Designing a nanobody against a HEPN domain protein

A histidine in a loop stands out at this binding site, which is otherwise largely helical and rich in charged side chains. It belongs to our target, a HEPN domain-containing protein from Bacteroidales.

Target sequence: MLETKRFLYVGFMCHQVIEKALKAYWSKVLEEHPLKIHHLSRLAAKSGLTYELSEEQLDFIDSLEPLNIEARSPLYKDRLMKTLTEERCKELVKQTDELRLWIKSRL

Starting nanobody: EVQLQASGGGLVQPGGSLRLSCAASGITSSISLMSWYRQAPGKQREVVATIYRRGVTIYQDSVEGRFTISRDMAKNTVYLQMNSLKPEDTAVYFCNAEFHRRPYKEYWGQGTQVTVSS

This is the structural model for those sequences.
Amino acid sequence: MLETKRFLYVGFMCHQVIEKALKAYWSKVLEEHPLKIHHLSRLAAKSGLTYELSEEQLDFIDSLEPLNIEARSPLYKDRLMKTLTEERCKELVKQTDELRLWIKSRL
Amino acid sequence: EVQLQASGGGLVQPGGSLRLSCAASGITSSISLMSWYRQAPGKQREVVATIYRRGVTIYQDSVEGRFTISRDMAKNTVYLQMNSLKPEDTAVYFCNAEFHRRPYKEYWGQGTQVTVSS
Repeated sequence: MLETKRFLYVGFMCHQVIEKALKAYWSKVLEEHPLKIHHLSRLAAKSGLTYELSEEQLDFIDSLEPLNIEARSPLYKDRLMKTLTEERCKELVKQTDELRLWIKSRL
Repeated sequence: EVQLQASGGGLVQPGGSLRLSCAASGITSSISLMSWYRQAPGKQREVVATIYRRGVTIYQDSVEGRFTISRDMAKNTVYLQMNSLKPEDTAVYFCNAEFHRRPYKEYWGQGTQVTVSS
């Protein structure tokens, strides 16, 4: 139980890392405050970053969207926990760090 | 120009089911995601379900487990299967399509009324 709740937190942090990276890209490239939204693919699209992202990177961004759990119900969180394993979380962290560094390299 | 045609609304008793359809026409590039929104009288329009190009789905908490979004890529049509309907699901339902590639574009369909009432 506590271990699976830790996996939820890992998933949420992966979402937040990419959200912050996308907003930093927005601020640097567009020289304005990013939209106050949490939808990663929209941030990437409206900032113009999708022109440079690969299909694999876009698919990964899409897979992070369900992990934004801050305002979601306990029922939603319970269902999501059943899909998260230690192996998947390790993979998410690795892919998140790779994408974060890639986005940073475009600054 | 892209046009979205929503259909399938109607009057149904609590516990009943409806299937909404939204057909996209005028498509010249890949749709990045499609969503169903709903708006009850006096309330803000809210997202109900979203499906991404590769099949990732996200649902509003109040409909998770009851509604299923799906699509037919060959027909550029998205569906919303609504089961175990409650009076609280009464609203005008709108479909939406977003293109996240060069340039960003967003399109809305006309609404279809869903009424859940005894």

Every structure and binding verdict here is a computed prediction, untested by experiment. Residues are numbered sequentially along each chain, without an antibody numbering scheme.

The starting binder uses two loops, CDR2 and CDR3, with help from its framework. Each mutant is made from the best design so far, the parent, and compared with it.

1. Q: Is arginine 102 to methionine, in CDR3, neutral for binding? A: No, it's predicted to be beneficial. Arginine packs against target Tyr51 and hydrogen-bonds to its backbone. Methionine drops that bond but rests against both Tyr51 and Gly48, while binder Arg101 gains a bond to the backbone of target Thr50. A flexible, nonpolar side chain may suit this spot. The mutant becomes the parent.

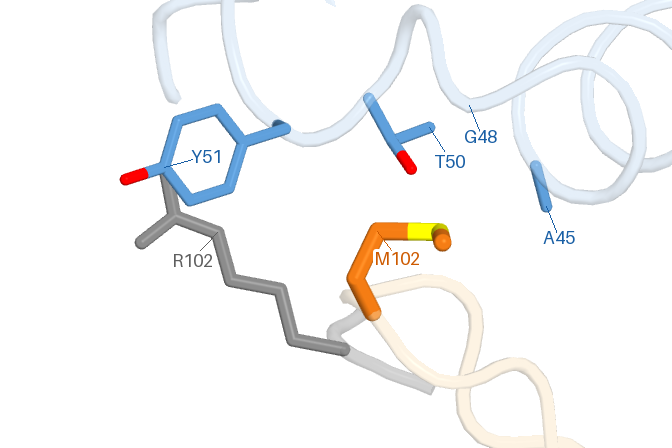
Arginine 102 to methionine near target Gly48 and Tyr51, with the old side chain gray, the new one orange and target residues blue. In every panel, a dashed line is a polar contact in that particular model; some don't hold up in repeat predictions, and the text doesn't count them.

2. Q: Does histidine 100 to leucine, in CDR3, raise binding? A: It doesn't; predicted binding falls sharply. Both residues lie against target Ser41 and Ala45 and make a backbone hydrogen bond to Thr50, so the contacts don't explain the loss.

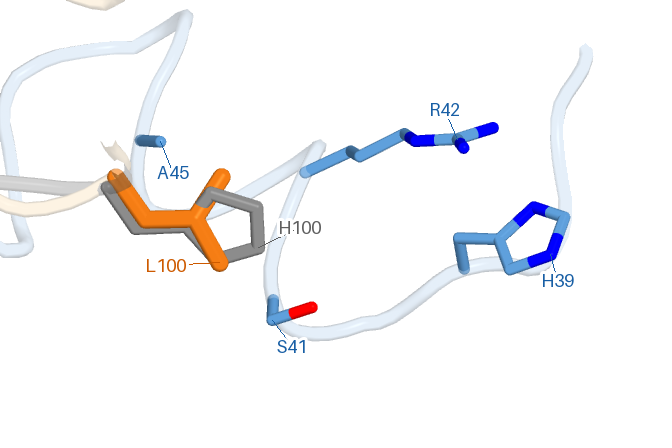
Histidine 100 to leucine, with target Ser41 and Ala45.

3. Q: Do threonine 57 to serine and tyrosine 59 to phenylalanine, both in CDR2, leave binding unchanged? A: No, modelled binding goes up. Threonine only grazes target Pro66, and serine makes no lasting contact. Position 59 keeps its backbone bond to target Arg72, and binder Val56 gains contact with target Asp62. Neither mutation can take the credit alone, and both carry forward.

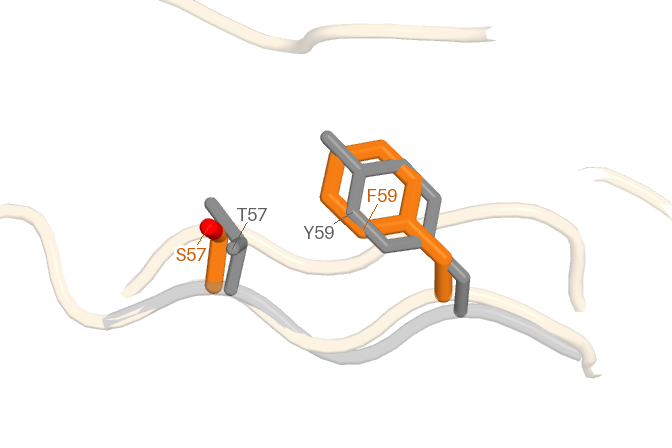
Threonine 57 to serine and tyrosine 59 to phenylalanine, with no target residue close enough to draw.

4. Q: Is phenylalanine 59 to aspartate a neutral change? A: No, the prediction improves. The backbone bond to target Arg72 stays, and the new carboxylate forms a salt bridge with target Arg79, which binder Glu64 gives up. Binder Asp61 also adds a hydrogen bond to target Ser73. An acid probably complements this basic patch better than a ring does. This is the new parent.

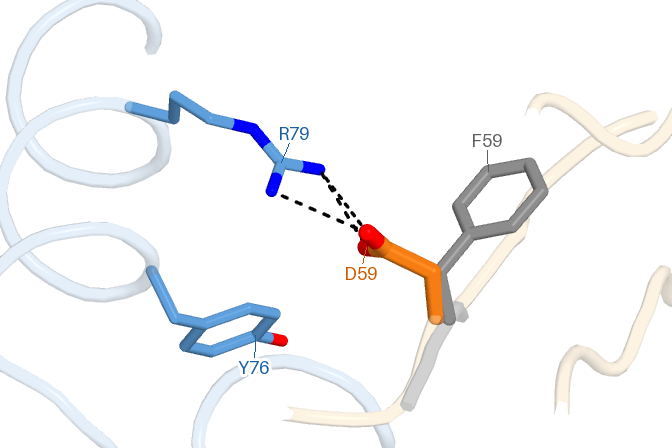
Phenylalanine 59 to aspartate, with target Tyr76 and Arg79.

5. Q: Do histidine 100 to tyrosine and arginine 101 to glycine raise binding? A: They don't; computed binding is far weaker. Tyrosine keeps the parent's hydrogen bond to target Ser41 and reaches Arg42, but loses the backbone bond to Thr50. Glycine trades arginine's salt bridge with target Glu55 and bonds to Thr50 and Leu53 for a backbone bond to Tyr51. Either mutation could be responsible.

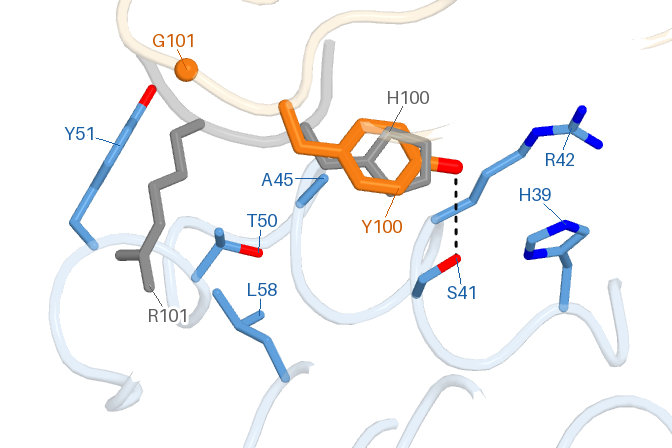
Histidine 100 to tyrosine and arginine 101 to glycine, with target Ser41, Arg42, Thr50 and Tyr51.

6. Q: Does arginine 101 to asparagine leave binding unchanged? A: Yes, it's about the same in the prediction, and the parent stays. Asparagine loses the bridge to target Glu55 and the bonds to the Thr50 and Leu53 backbones, with nothing steady in their place. Those contacts appear dispensable, perhaps because water competes well for exposed polar groups.

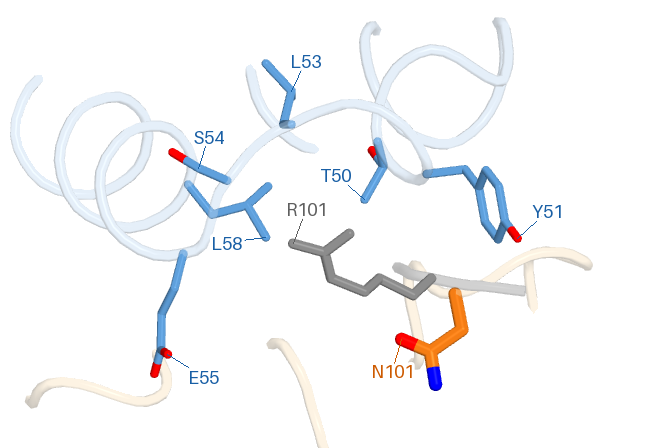
Arginine 101 to asparagine, with target Thr50, Leu53 and Glu55.

7. Q: Is changing both tyrosine 52 and arginine 53 to histidine, in CDR2, neutral? A: No, it's predicted to be very detrimental. Binder His52 retains tyrosine's hydrogen bond to target His39 and its contacts with Asp62 and Glu65, but no longer packs against His39. Binder His53 loses the salt bridges to target Glu55 and Asp59. Both losses may contribute.

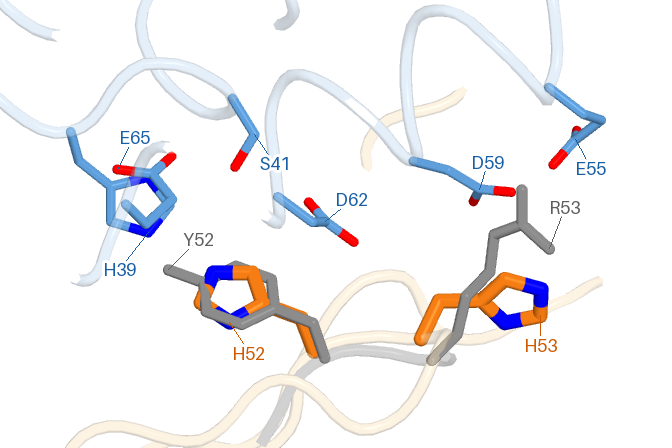
Tyrosine 52 and arginine 53 to histidine, with target His39, Glu55, Asp59 and Asp62.

8. Q: Does aspartate 59 to tyrosine raise binding? A: It doesn't; it lowers modelled binding. Restoring the starting residue keeps the backbone bond to target Arg72 but removes this position's bridge to Arg79. Binder Glu64 takes that bridge over, apparently without making up the difference, and binder Asp61 loses a bond to target Ser73.

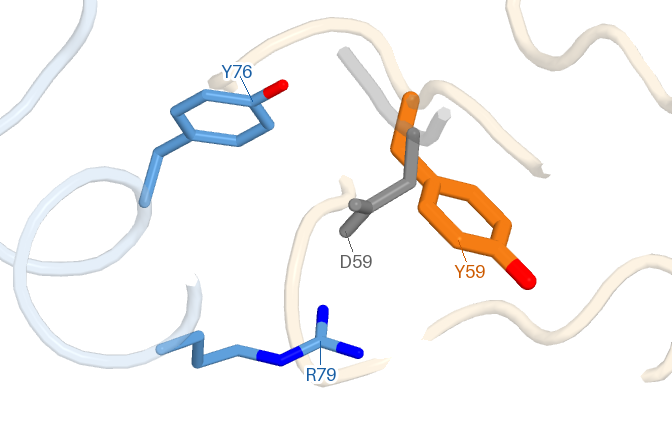
Aspartate 59 to tyrosine, with target Tyr76 and Arg79.

9. Q: Does tyrosine 52 to asparagine leave binding unchanged? A: No, predicted binding drops steeply. Tyrosine hydrogen-bonds to target His39 and lies across His39, Asp62 and Glu65, whereas asparagine touches only Asp62. Binder Leu33 now meets His39, but that seems a poor substitute for the ring's reach and surface.

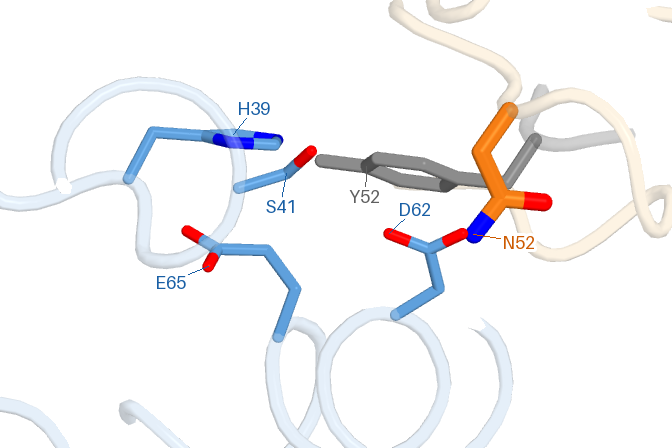
Tyrosine 52 to asparagine, with target His39, Asp62 and Glu65.

10. Q: Are aspartate 59 to tryptophan and, in CDR3, tyrosine 104 to tryptophan neutral together? A: No, they're computed to be detrimental. Binder Trp59 leans on target Arg79 but cannot form a salt bridge. Trp104 keeps tyrosine's contact with target Lys46 and adds Ala45. Losing the acid is a plausible cause, though this pair doesn't isolate it.

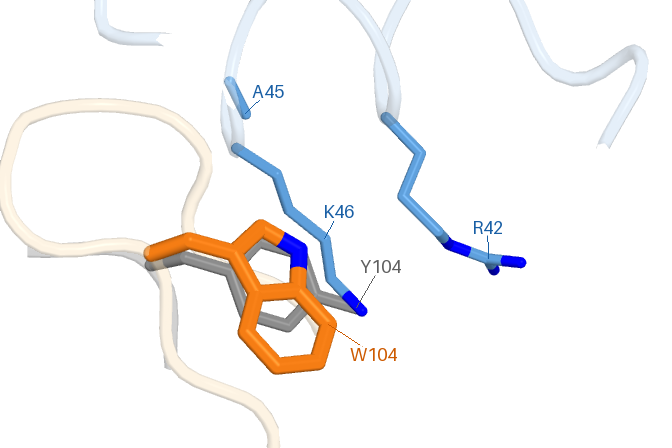
Tyrosine 104 to tryptophan, with target Ala45 and Lys46.

11. Q: Does tyrosine 52 to glycine raise binding? A: It doesn't; the prediction worsens. Without a side chain, the position loses target His39 and Glu65 and only brushes Asp62. The missing ring is again the likely cause, though the contacts don't explain why glycine costs less than asparagine.

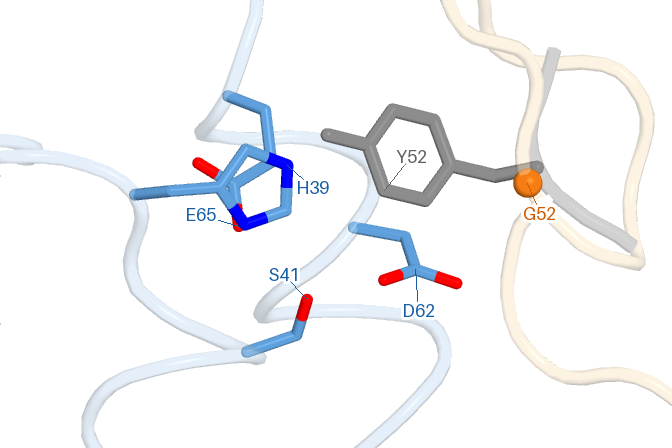
Tyrosine 52 to glycine, with target His39, Asp62 and Glu65.

12. Q: Does valine 56 to isoleucine, in CDR2, leave binding unchanged? A: Yes, modelled binding is about level, so the parent stays. Both branched, nonpolar side chains rest on target Asp62 and Pro66. Isoleucine also reaches Ser63, with no evident benefit.

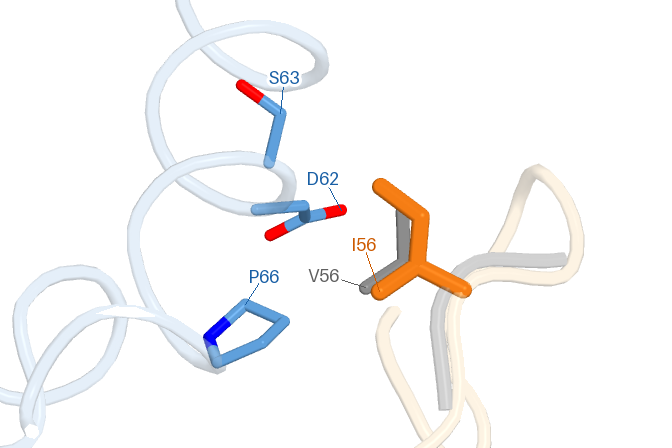
Valine 56 to isoleucine, with target Asp62, Ser63 and Pro66.

13. Q: Is histidine 100 to lysine neutral? A: No, it's expected to weaken binding. Lysine gains a salt bridge to target Asp62 but loses the hydrogen bond to Ser41 and the contact with Ala45. Binder Met102 also leaves target Tyr51. Histidine's compact polar ring may simply fit better than any replacement tried.

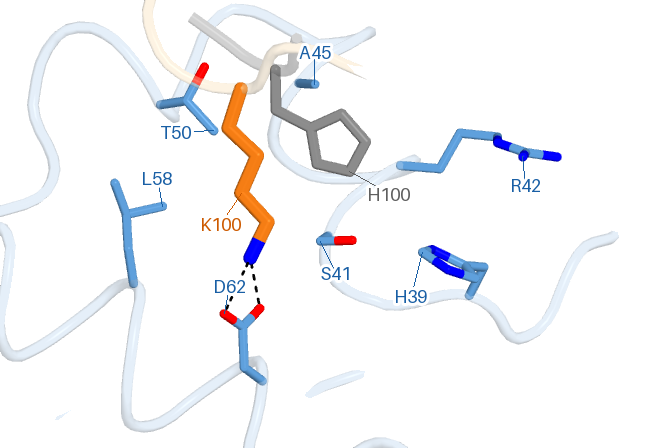
Histidine 100 to lysine, with target Ser41, Ala45 and Asp62.

14. Q: Do tyrosine 52 to asparagine and methionine 102 to valine raise binding? A: They don't; predicted binding is much lower. Valine still touches target Tyr51, but asparagine holds no stable contact, and binder Asp59 loses its backbone bond to target Arg72. The asparagine mutation is very costly alone, so it could account for this result.

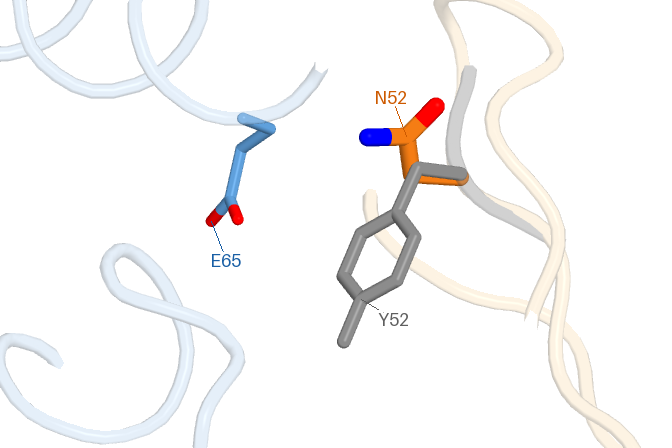
Tyrosine 52 to asparagine near target Glu65, with the old binder laid onto the new pose.

15. Q: Does valine 56 to arginine leave binding unchanged? A: No, computed binding goes down. Arginine keeps target Pro66, exchanges Asp62 for Ser63, and brings its positive charge near target Arg88. Repulsion may be part of the cost.

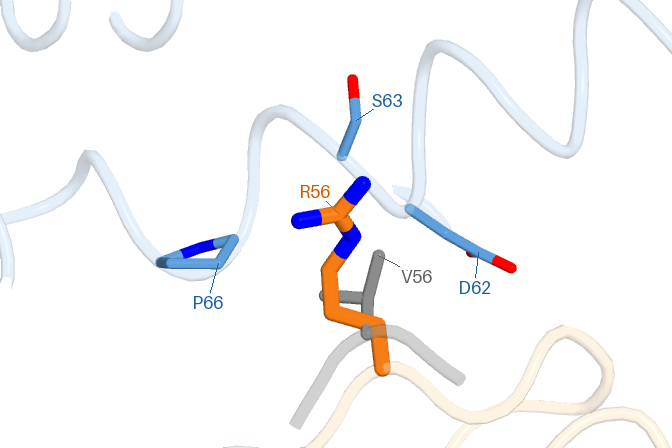
Valine 56 to arginine, with target Asp62, Ser63 and Pro66.

16. Q: Is arginine 53 to leucine neutral? A: No, it's predicted to be detrimental. The salt bridges to target Glu55 and Asp59 disappear, and leucine merely skims Asp62. This acidic stretch of helix seems to want a long, positively charged partner.

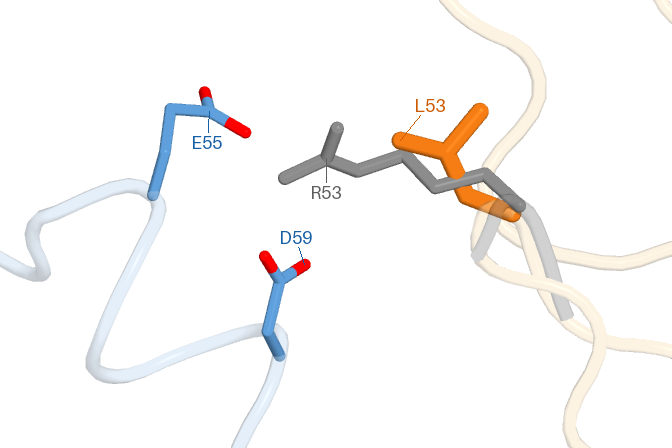
Arginine 53 to leucine, with target Glu55 and Asp59.

17. Q: Does isoleucine 58 to aspartate, in CDR2, raise binding? A: It doesn't; modelled binding falls. Aspartate gains a salt bridge to target Arg72 and a hydrogen bond to Tyr76, but gives up isoleucine's packing against Glu65 and Pro66. That nonpolar cover appears to be worth more.

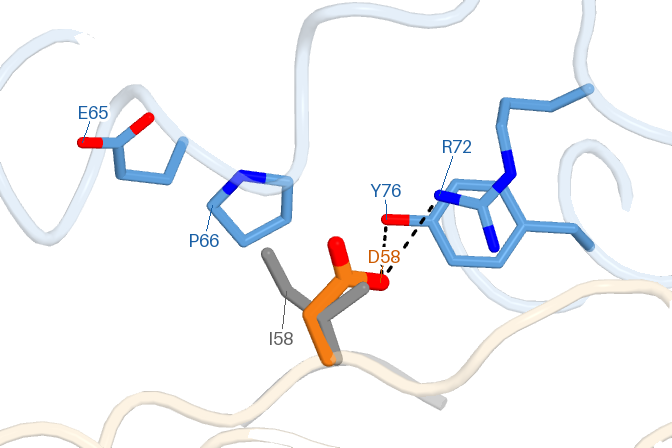
Isoleucine 58 to aspartate, with target Glu65, Pro66, Arg72 and Tyr76.

18. Q: Does tyrosine 104 to arginine leave binding unchanged? A: Yes, the prediction is roughly flat, and the parent stays. Arginine keeps the contact with target Lys46, packs against Ala45 and bonds to its backbone. The position appears tolerant.

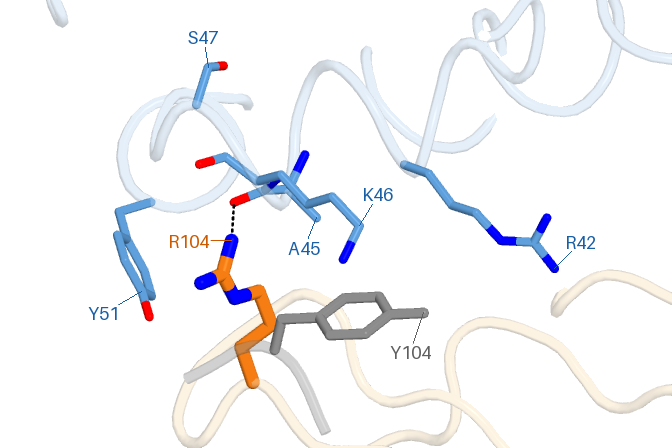
Tyrosine 104 to arginine, with target Ala45 and Lys46.

The best design overall is mutant 4, carrying arginine 102 to methionine, threonine 57 to serine and tyrosine 59 to aspartate (by way of phenylalanine). Its interface is confidently modelled, and its predicted binding is far better than the starting design's.

Final nanobody: EVQLQASGGGLVQPGGSLRLSCAASGITSSISLMSWYRQAPGKQREVVATIYRRGVSIDQDSVEGRFTISRDMAKNTVYLQMNSLKPEDTAVYFCNAEFHRMPYKEYWGQGTQVTVSS

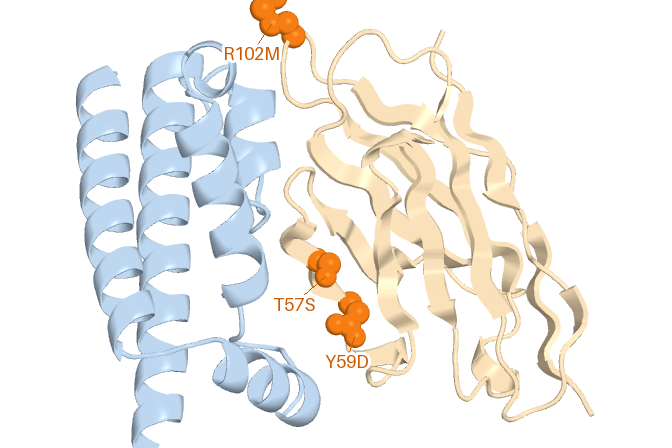
The final complex, with the target pale blue, the binder pale orange and side chains that differ from the start as orange spheres.

So what does this target want? In CDR2, the predictions favor tyrosine at 52 against target His39, arginine at 53 facing target Glu55 and Asp59, and aspartate at 59 beside target Arg79. They also favor branched, nonpolar side chains at 56 and 58, covering target Pro66. In CDR3, they favor histidine at 100 against target Ser41 and Ala45, and methionine over arginine at 102 beside target Tyr51.

Binder positions 101 and 104 each tolerate a quite different residue. Binder Arg54, Asp61 and Glu98 form salt bridges too, but their importance is untested.

The predictions argue against shrinking binder Tyr52, replacing His100, removing the charge at 53 or 59, or introducing arginine at 56 or aspartate at 58. A new salt bridge is no guarantee of a gain: at 58 and 100 it comes at the expense of packing, and predicted binding falls.